# Substitutions in a nanobody directed at a DUF7673 family protein

The target is a DUF7673 family protein from *Shimia thalassica*.

Target sequence: MSKRTLMNNLNLEKISHRTTVQNSYDSLYEFAVRHDTPSSRVAGDVILATYNSETFKFDFHEIHSLSTVNIRAVLTILANHLKTREDAVEYLSEDQIDRLKVSRGFPAHTEFLQTGCTSEG

Starting nanobody, numbered sequentially along the chain: QVQLVESGGGLVQAGDSLRLSCAASGRLFGNLRVGWFRQAPGKERERVASISSSGSTIDYADSVKGRFTISRDNAKRTLYLQMNTLKPEDTAVYYCAAYKSSRKTYWGQGTQVTVSS

A model of the two together, with the target as the first chain:
Amino acid sequence: MSKRTLMNNLNLEKISHRTTVQNSYDSLYEFAVRHDTPSSRVAGDVILATYNSETFKFDFHEIHSLSTVNIRAVLTILANHLKTREDAVEYLSEDQIDRLKVSRGFPAHTEFLQTGCTSEG
Amino acid sequence: QVQLVESGGGLVQAGDSLRLSCAASGRLFGNLRVGWFRQAPGKERERVASISSSGSTIDYADSVKGRFTISRDNAKRTLYLQMNTLKPEDTAVYYCAAYKSSRKTYWGQGTQVTVSS
Repeated sequence: MSKRTLMNNLNLEKISHRTTVQNSYDSLYEFAVRHDTPSSRVAGDVILATYNSETFKFDFHEIHSLSTVNIRAVLTILANHLKTREDAVEYLSEDQIDRLKVSRGFPAHTEFLQTGCTSEG
Repeated sequence: QVQLVESGGGLVQAGDSLRLSCAASGRLFGNLRVGWFRQAPGKERERVASISSSGSTIDYADSVKGRFTISRDNAKRTLYLQMNTLKPEDTAVYYCAAYKSSRKTYWGQGTQVTVSS
């Protein structure tokens, strides 16, 4: 196997994984906003937990009520978050996340903190 | 990862206009809230304007309302600040910032704007 072929295979695997995670977030988000059930609520809660686990928690018992497809999507985004430390904003916009937050009584938009300058690179 | 680079600053006269640009690198730009901050000598950094990921929610500091306009182009990964009717009080280093959900904010290095009377 040539070096070029190996690099192409590695790139395709990376793109395939990102696409799988993206599809999982999209599916759970659409389910969460299109419905108002304990199942759709827990789907949104899982997304929010990958956004900010200090603030947002999910009811593991309610995961049992999801379809097999949605359970797989939950496991995918949780595994990705724990492995890579990527959060939901890597895959969903802040506006989409705000919609989930508002439905749970949290502020839709928080202004940037003005005090103290903190750099992250 | 997000890297931010400001441009368009300079020395101008009171009443003049300037347009600041912020070029972003990385795929996240379109997902993030972004904004402009400024810091004058001896003062704390303050928010000037912010704009949501879709552009649907825009906020301005009271001191710049009606004079400054924030906008973004997600396809070009660029944030803009049109500054009209500049005053000496607008003299500051202007920073582009992007907010990430982990209580992290990415900052540019800043661009100097100096408004002489």

All structures and effects on binding described here are computed, and none has been tested by experiment.

## 1. Val34→Ala and Ser50→Tyr

With Val34→Ala in CDR1 and Ser50→Tyr in CDR2, the design outperforms the starting nanobody in silico. Val34 only grazes target Phe112, and alanine makes no lasting contact. Tyr50 rests against Phe112 as serine does, plausibly offering the aromatic ring a broader surface. Binder Ser52 and Ser101 also gain hydrogen bonds to target Asp95 and Glu94, respectively, while some CDR1 packing is lost. Neither substitution can be credited alone, and both pass into the incumbent, the best design so far.

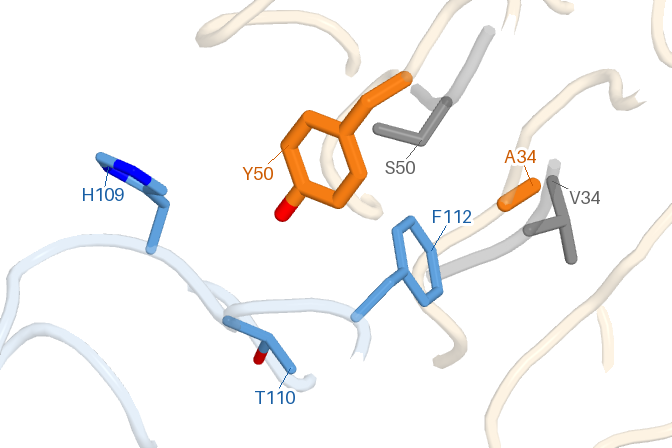
Ser50→Tyr and Val34→Ala with target His109, Thr110 and Phe112, showing old side chains in gray, new ones in orange and target residues in blue. These views use one predicted model apiece and draw its polar contacts as dashes; the text goes by what most predictions agree on, which may be fewer bonds.

## 2. Tyr99→Phe

Tyr99→Phe, in CDR3, comes out ahead in the prediction and is retained. The tyrosine lies against target Phe112, whereas the phenylalanine lies against neighboring Leu113. Removing the hydroxyl may let the ring settle more comfortably along this target loop.

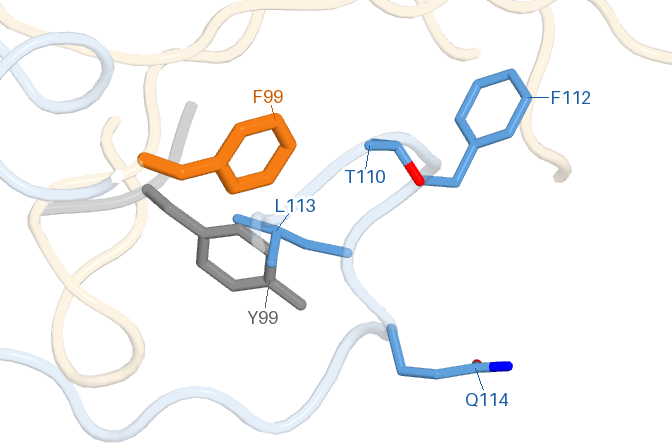
Tyr99→Phe beside target Thr110, Phe112, Leu113 and Gln114.

## 3. Thr105→Val

The CDR3 substitution Thr105→Val underperforms the incumbent in silico and is set aside. Threonine has only a glancing contact with target Cys117, and valine, which replaces its hydroxyl with a methyl group, finds no steady partner. The nanobody shifts on the target, and binder Thr57 loses its packing against target Thr110. That rearrangement may matter more than the marginal contact at position 105.

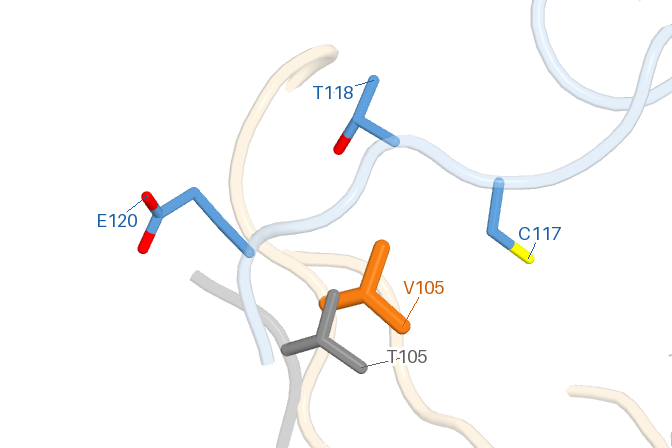
Thr105→Val with target Cys117, Thr118 and Glu120.

## 4. Asn31→Leu

Asn31→Leu, in CDR1, is predicted to destabilize the complex greatly, so the incumbent stands. Asn31 hydrogen-bonds to the backbone of target Val89, lies against Leu92 and Ser93, and pairs its own backbone with that of Glu94. Leucine is similar in size but cannot form a side-chain hydrogen bond. That loss may be costly in this sequence background, although the variant cannot be placed reliably enough to establish a cause.

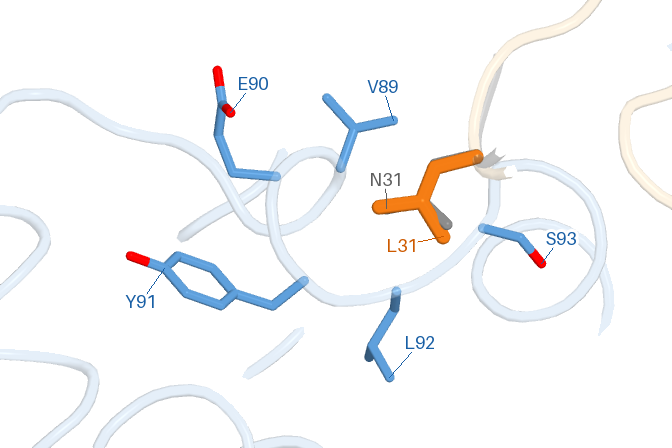
Asn31→Leu, laid onto the earlier design's pose, with target residues Val89 through Ser93.

## 5. Leu28→Trp and Arg33→Ser

Combining Leu28→Trp and Arg33→Ser in CDR1 leaves the design far behind in the prediction, and neither is kept. In the incumbent, Leu28 sits against target Val89 and Glu90, while Arg33 forms salt bridges with target Glu94 and Asp98 and contacts His109. The variant has no dependable binding geometry. Serine cannot replace the arginine's charge or reach, and tryptophan may be too bulky, but their effects cannot be separated.

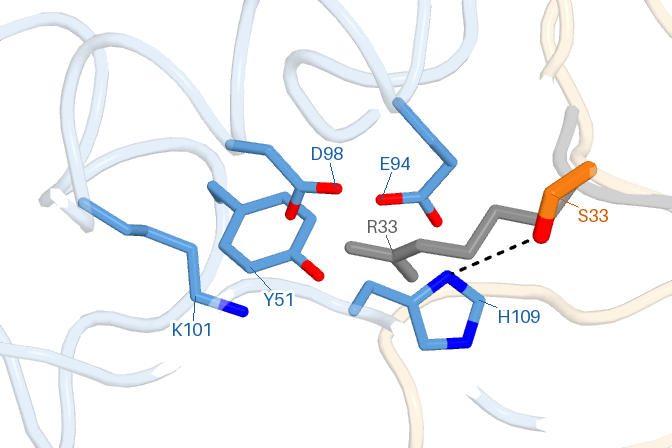
Arg33→Ser among target Tyr51, Glu94, Asp98, Lys101 and His109.

## 6. Ser54→Val and Gly55→Asp

The CDR2 pair Ser54→Val and Gly55→Asp underperforms by a wide margin in silico and is discarded. Ser54 hydrogen-bonds to target Asp95 through both backbone and side chain, and valine keeps only the backbone bond, with some packing. Asp55 adds a backbone bond that glycine lacks, but brings a negative charge close to Asp95. The missing hydroxyl and the repulsion probably outweigh the gains, which include a salt bridge from binder Arg33 to the same target aspartate.

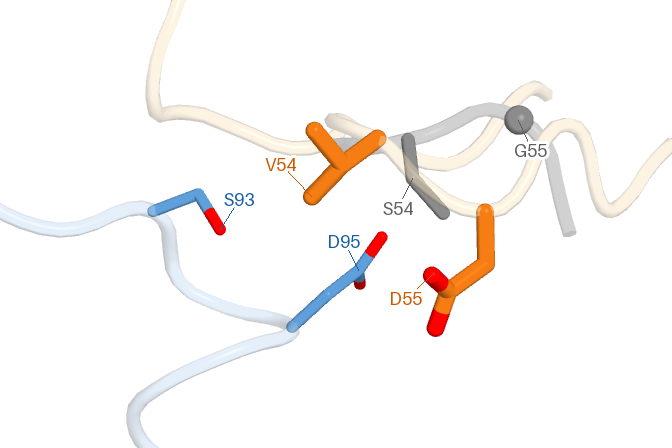
Ser54→Val and Gly55→Asp next to target Ser93 and Asp95.

## 7. Arg27→Tyr and Ser52→Ala

Arg27→Tyr in CDR1 and Ser52→Ala in CDR2 are together predicted to destabilize the complex severely, leaving the incumbent in place. Tyrosine preserves packing against target Arg18 and removes the like charge beside it, but gives up the arginine's salt bridge to target Glu90 and its hydrogen bond to that residue's backbone. Alanine likewise forfeits the serine's hydrogen bond to target Asp95. Either loss of a polar contact could account for the result.

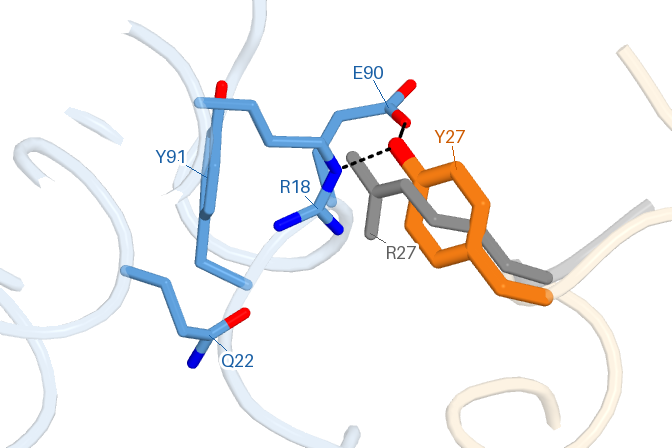
Arg27→Tyr with target Arg18, Gln22, Glu90 and Tyr91.

## 8. Asn31→Ser and Thr105→Ile

A design carrying Asn31→Ser and Thr105→Ile comes out far behind in the prediction and is dropped. Its placement on the target is uncertain, so its contacts cannot be read. Serine may be too short to cover the target segment from Val89 to Ser93 as asparagine does. Thr105 only brushes target Cys117, but a penalty from the larger isoleucine cannot be excluded.

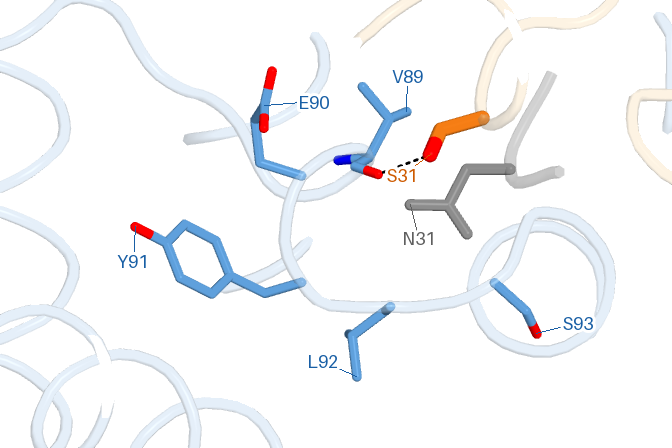
Asn31→Ser alongside target residues Val89 through Ser93.

## 9. Leu28→Thr and Asn31→Ser

Paired with Leu28→Thr, Asn31→Ser again underperforms heavily in silico, and the incumbent is unchanged. Both substitutions shorten CDR1 side chains that meet the target around Val89, and no trustworthy arrangement of the complex emerges. Ser31 is the feature shared with design 8 and is therefore suspect, though neither design isolates it.

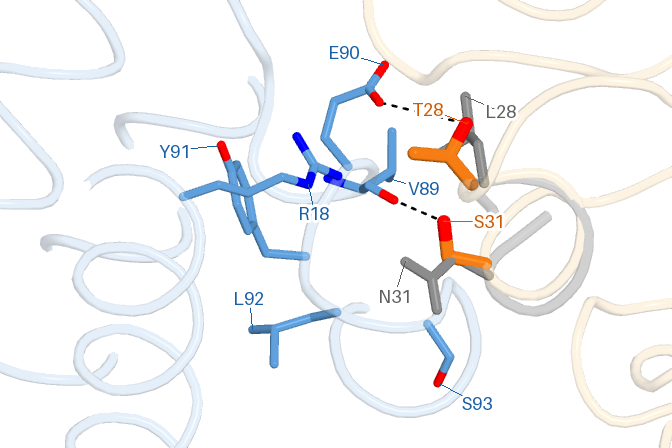
Leu28→Thr and Asn31→Ser with target Arg18 and Val89 through Ser93.

## 10. Tyr106→Leu

For Tyr106→Leu, at the end of CDR3, the prediction is a strongly destabilized complex, and tyrosine stays. Neither side chain has a persistent target contact, so direct interactions do not explain the result. Binder Lys100 does lose its packing against target Val89, which suggests that the aromatic ring may help hold CDR3 in shape.

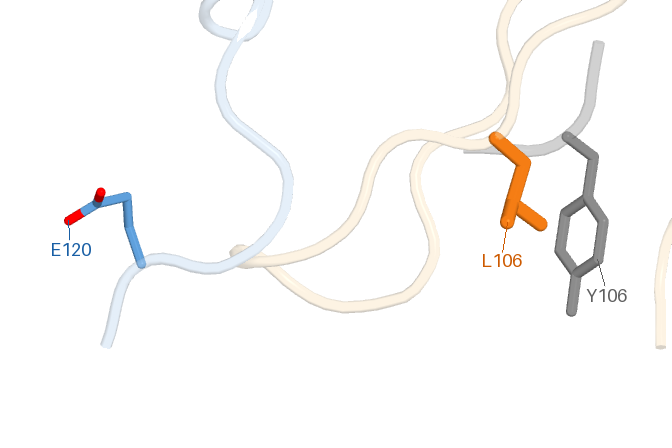
Tyr106→Leu shown with target Glu120.

## 11. Leu28→Glu and Ser53→Val

Leu28→Glu in CDR1 and Ser53→Val in CDR2 put the design far behind the incumbent in the prediction, and both are rejected. The variant has no reliable docked position, leaving only the old contacts as a guide. Glutamate would put a negative charge where leucine meets target Glu90. Valine would remove the hydroxyl from a serine that hydrogen-bonds to both the side chain and the backbone of target Asp95.

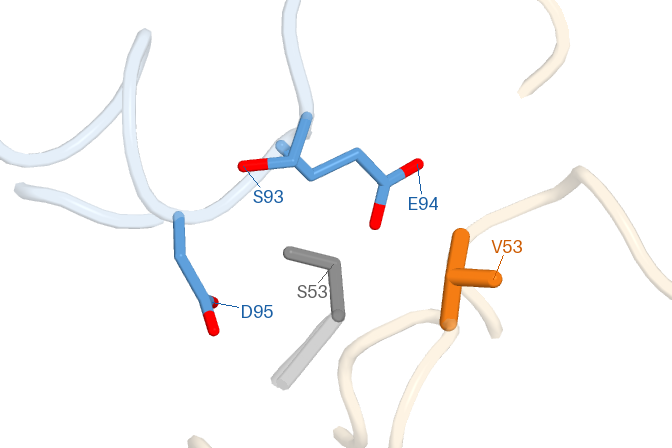
Ser53→Val near target Ser93, Glu94 and Asp95.

## 12. Phe99→Glu

Phe99→Glu, in CDR3, outperforms the incumbent in silico, and this design takes its place. Phenylalanine contacts target Leu113, whereas glutamate lies against both Phe112 and Leu113. The nanobody repositions, bringing its framework Phe37 onto Leu113 while its Tyr50 and Thr57 lose contact with target Glu111 and Thr110. An aromatic ring is evidently dispensable at position 99. A slimmer, flexible side chain may permit a better fit, although these contacts do not show what the charge contributes.

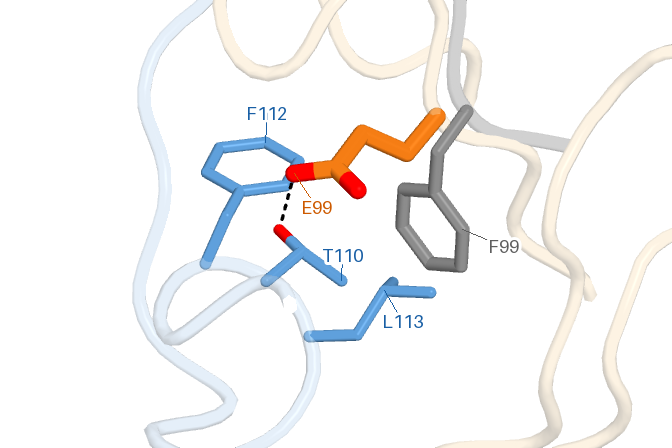
Phe99→Glu with target Thr110, Phe112 and Leu113.

## 13. Arg103→Tyr

Arg103→Tyr, also in CDR3, comes out behind the new incumbent in the prediction and is not adopted. Arginine forms a salt bridge with target Asp87 and a hydrogen bond to the backbone of target Tyr51. The neutral tyrosine merely skims Asp87 and Cys117, and binder Ser52 also loses its bond to target Asp95. This site appears to favor a long, positively charged donor.

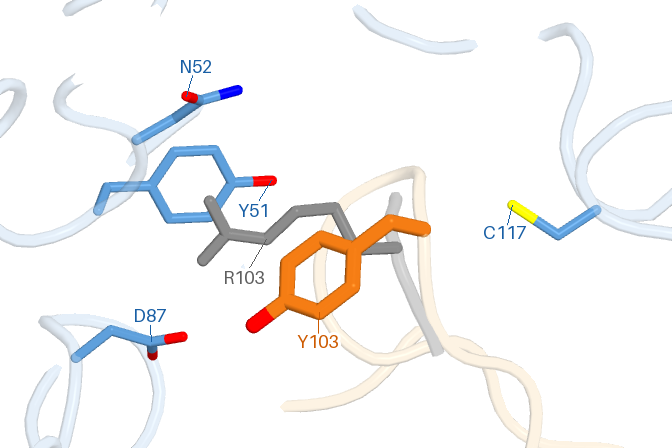
Arg103→Tyr among target Tyr51, Asn52, Asp87 and Cys117.

## 14. Asn31→Leu and Thr105→Val

Introduced together, Asn31→Leu and Thr105→Val are predicted to stabilize the complex, and both join the incumbent. Leu31 gives up the asparagine's hydrogen bond to target Val89 but lies along the whole stretch from Val89 to Ser93, keeping the backbone bond with Glu94. Val105 turns a faint contact with target Phe112 into nonpolar packing. Binder Arg27 and Lys100 gain salt bridges to target Glu90 and Asp87, respectively, while binder Leu28 leaves Val89.

Each substitution underperforms alone, in designs 3 and 4, but those designs carry Phe99. The reversal could reflect the repositioning that accompanies Glu99, cooperation between the two substitutions, or both.

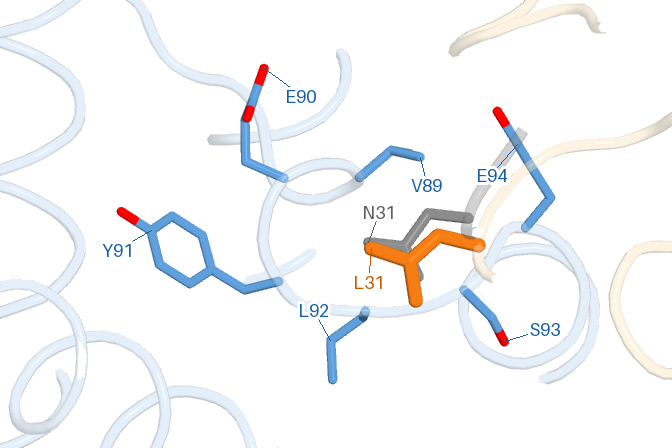
Asn31→Leu along target residues Val89 through Glu94.

## 15. Leu31→Ser

On its own, Leu31→Ser underperforms sharply in silico, so leucine remains. Serine keeps the backbone bond with target Glu94 and the contact with Ser93, but no longer reaches Val89 through Leu92. Binder Lys100 also loses packing against target Glu90. The backbone bond thus seems insufficient without a side chain large enough to cover this segment, in keeping with designs 8 and 9.

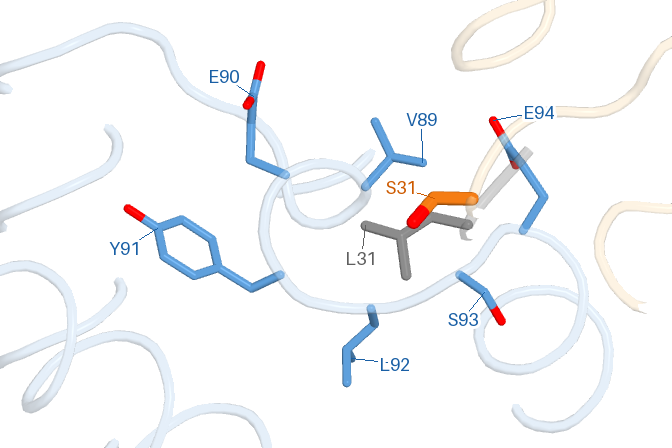
Leu31→Ser beside target residues Val89 through Glu94.

## 16. Ser101→Asp

The CDR3 substitution Ser101→Asp is predicted to destabilize the complex greatly and is not carried forward. Ser101 rests against target Tyr51, hydrogen-bonds to target Asp87 and uses its backbone to bond with target Glu94. The variant cannot be positioned with confidence, but repulsion is a likely cause, since aspartate would introduce a carboxylate close to two acidic residues.

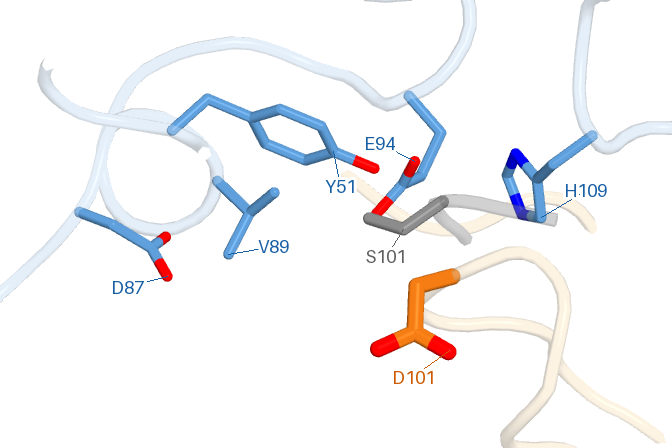
Ser101→Asp with target Tyr51, Asp87, Val89, Glu94 and His109.

## 17. Leu28→Asn and Arg103→Ser

With Leu28→Asn in CDR1 and Arg103→Ser in CDR3, the design falls far behind in the prediction, and the incumbent holds. No binding mode is well defined. Asparagine replaces the nonpolar side chain lying against target Glu90, while serine cannot reproduce the arginine's salt bridge to target Asp87. Design 13 supports a cost for losing Arg103, but the share due to position 28 is unknown.

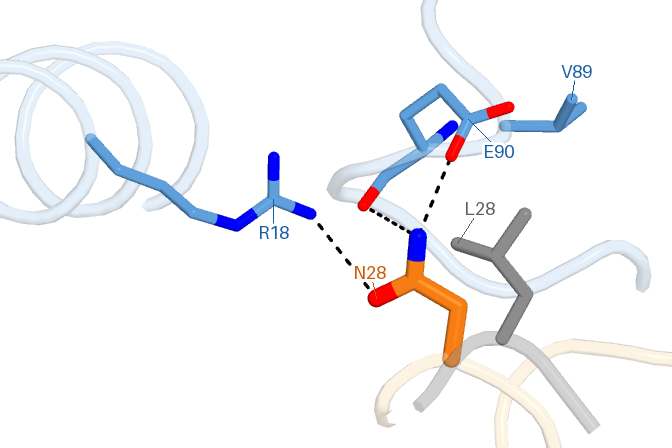
Leu28→Asn near target Arg18, Val89 and Glu90.

## What the predictions favor

The best design overall is design 14, which far outperforms the starting nanobody in silico and has a confidently modeled interface. It carries Asn31→Leu, Val34→Ala, Ser50→Tyr, Tyr99→Glu and Thr105→Val.

Final sequence: QVQLVESGGGLVQAGDSLRLSCAASGRLFGLLRAGWFRQAPGKERERVAYISSSGSTIDYADSVKGRFTISRDNAKRTLYLQMNTLKPEDTAVYYCAAEKSSRKVYWGQGTQVTVSS

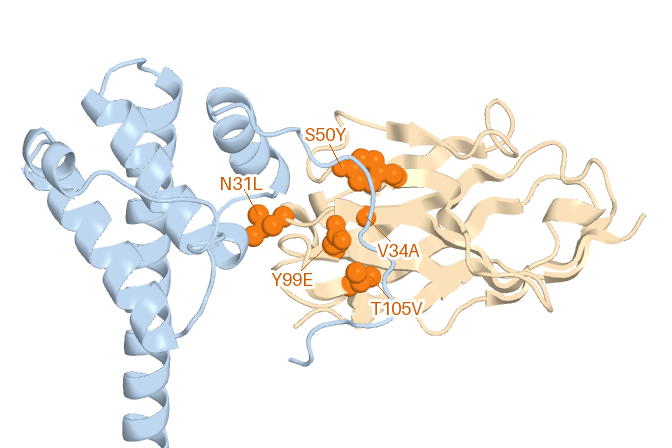
The whole final complex, with the target in pale blue, the binder in pale orange and side chains that differ from the start as orange spheres.

The predictions favor positive charges and small hydrogen-bond donors opposite the target's acidic surface. Binder Arg27 pairs with target Glu90, Arg33 with target Glu94 and Asp98, Lys100 with target Asp87 and Glu90, and Arg103 with target Asp87. Binder Ser53 and Ser54 hold target Asp95, while binder Ser101 bonds to Asp87.

Packing complements these polar contacts. In the final background, binder Leu31 covers target Val89 through Ser93, and binder Phe37 and Val105 meet target Phe112. Binder Glu99 lies against the same loop and, in the final model, hydrogen-bonds to target His109, so an acidic residue can suit this part of the site. Binder Tyr106 is worth keeping despite lacking a steady contact, as probably is Leu28, although it is never varied alone.

The predictions disfavor serine at binder position 31, replacement of the salt-bridging arginines, removal of the CDR2 hydroxyls facing target Asp95, and new carboxylates beside target Asp87, Glu90 or Asp95. Several of these warnings rest on paired substitutions, and leucine at 31 and valine at 105 are favored only when present together, in a binder that also carries Glu99.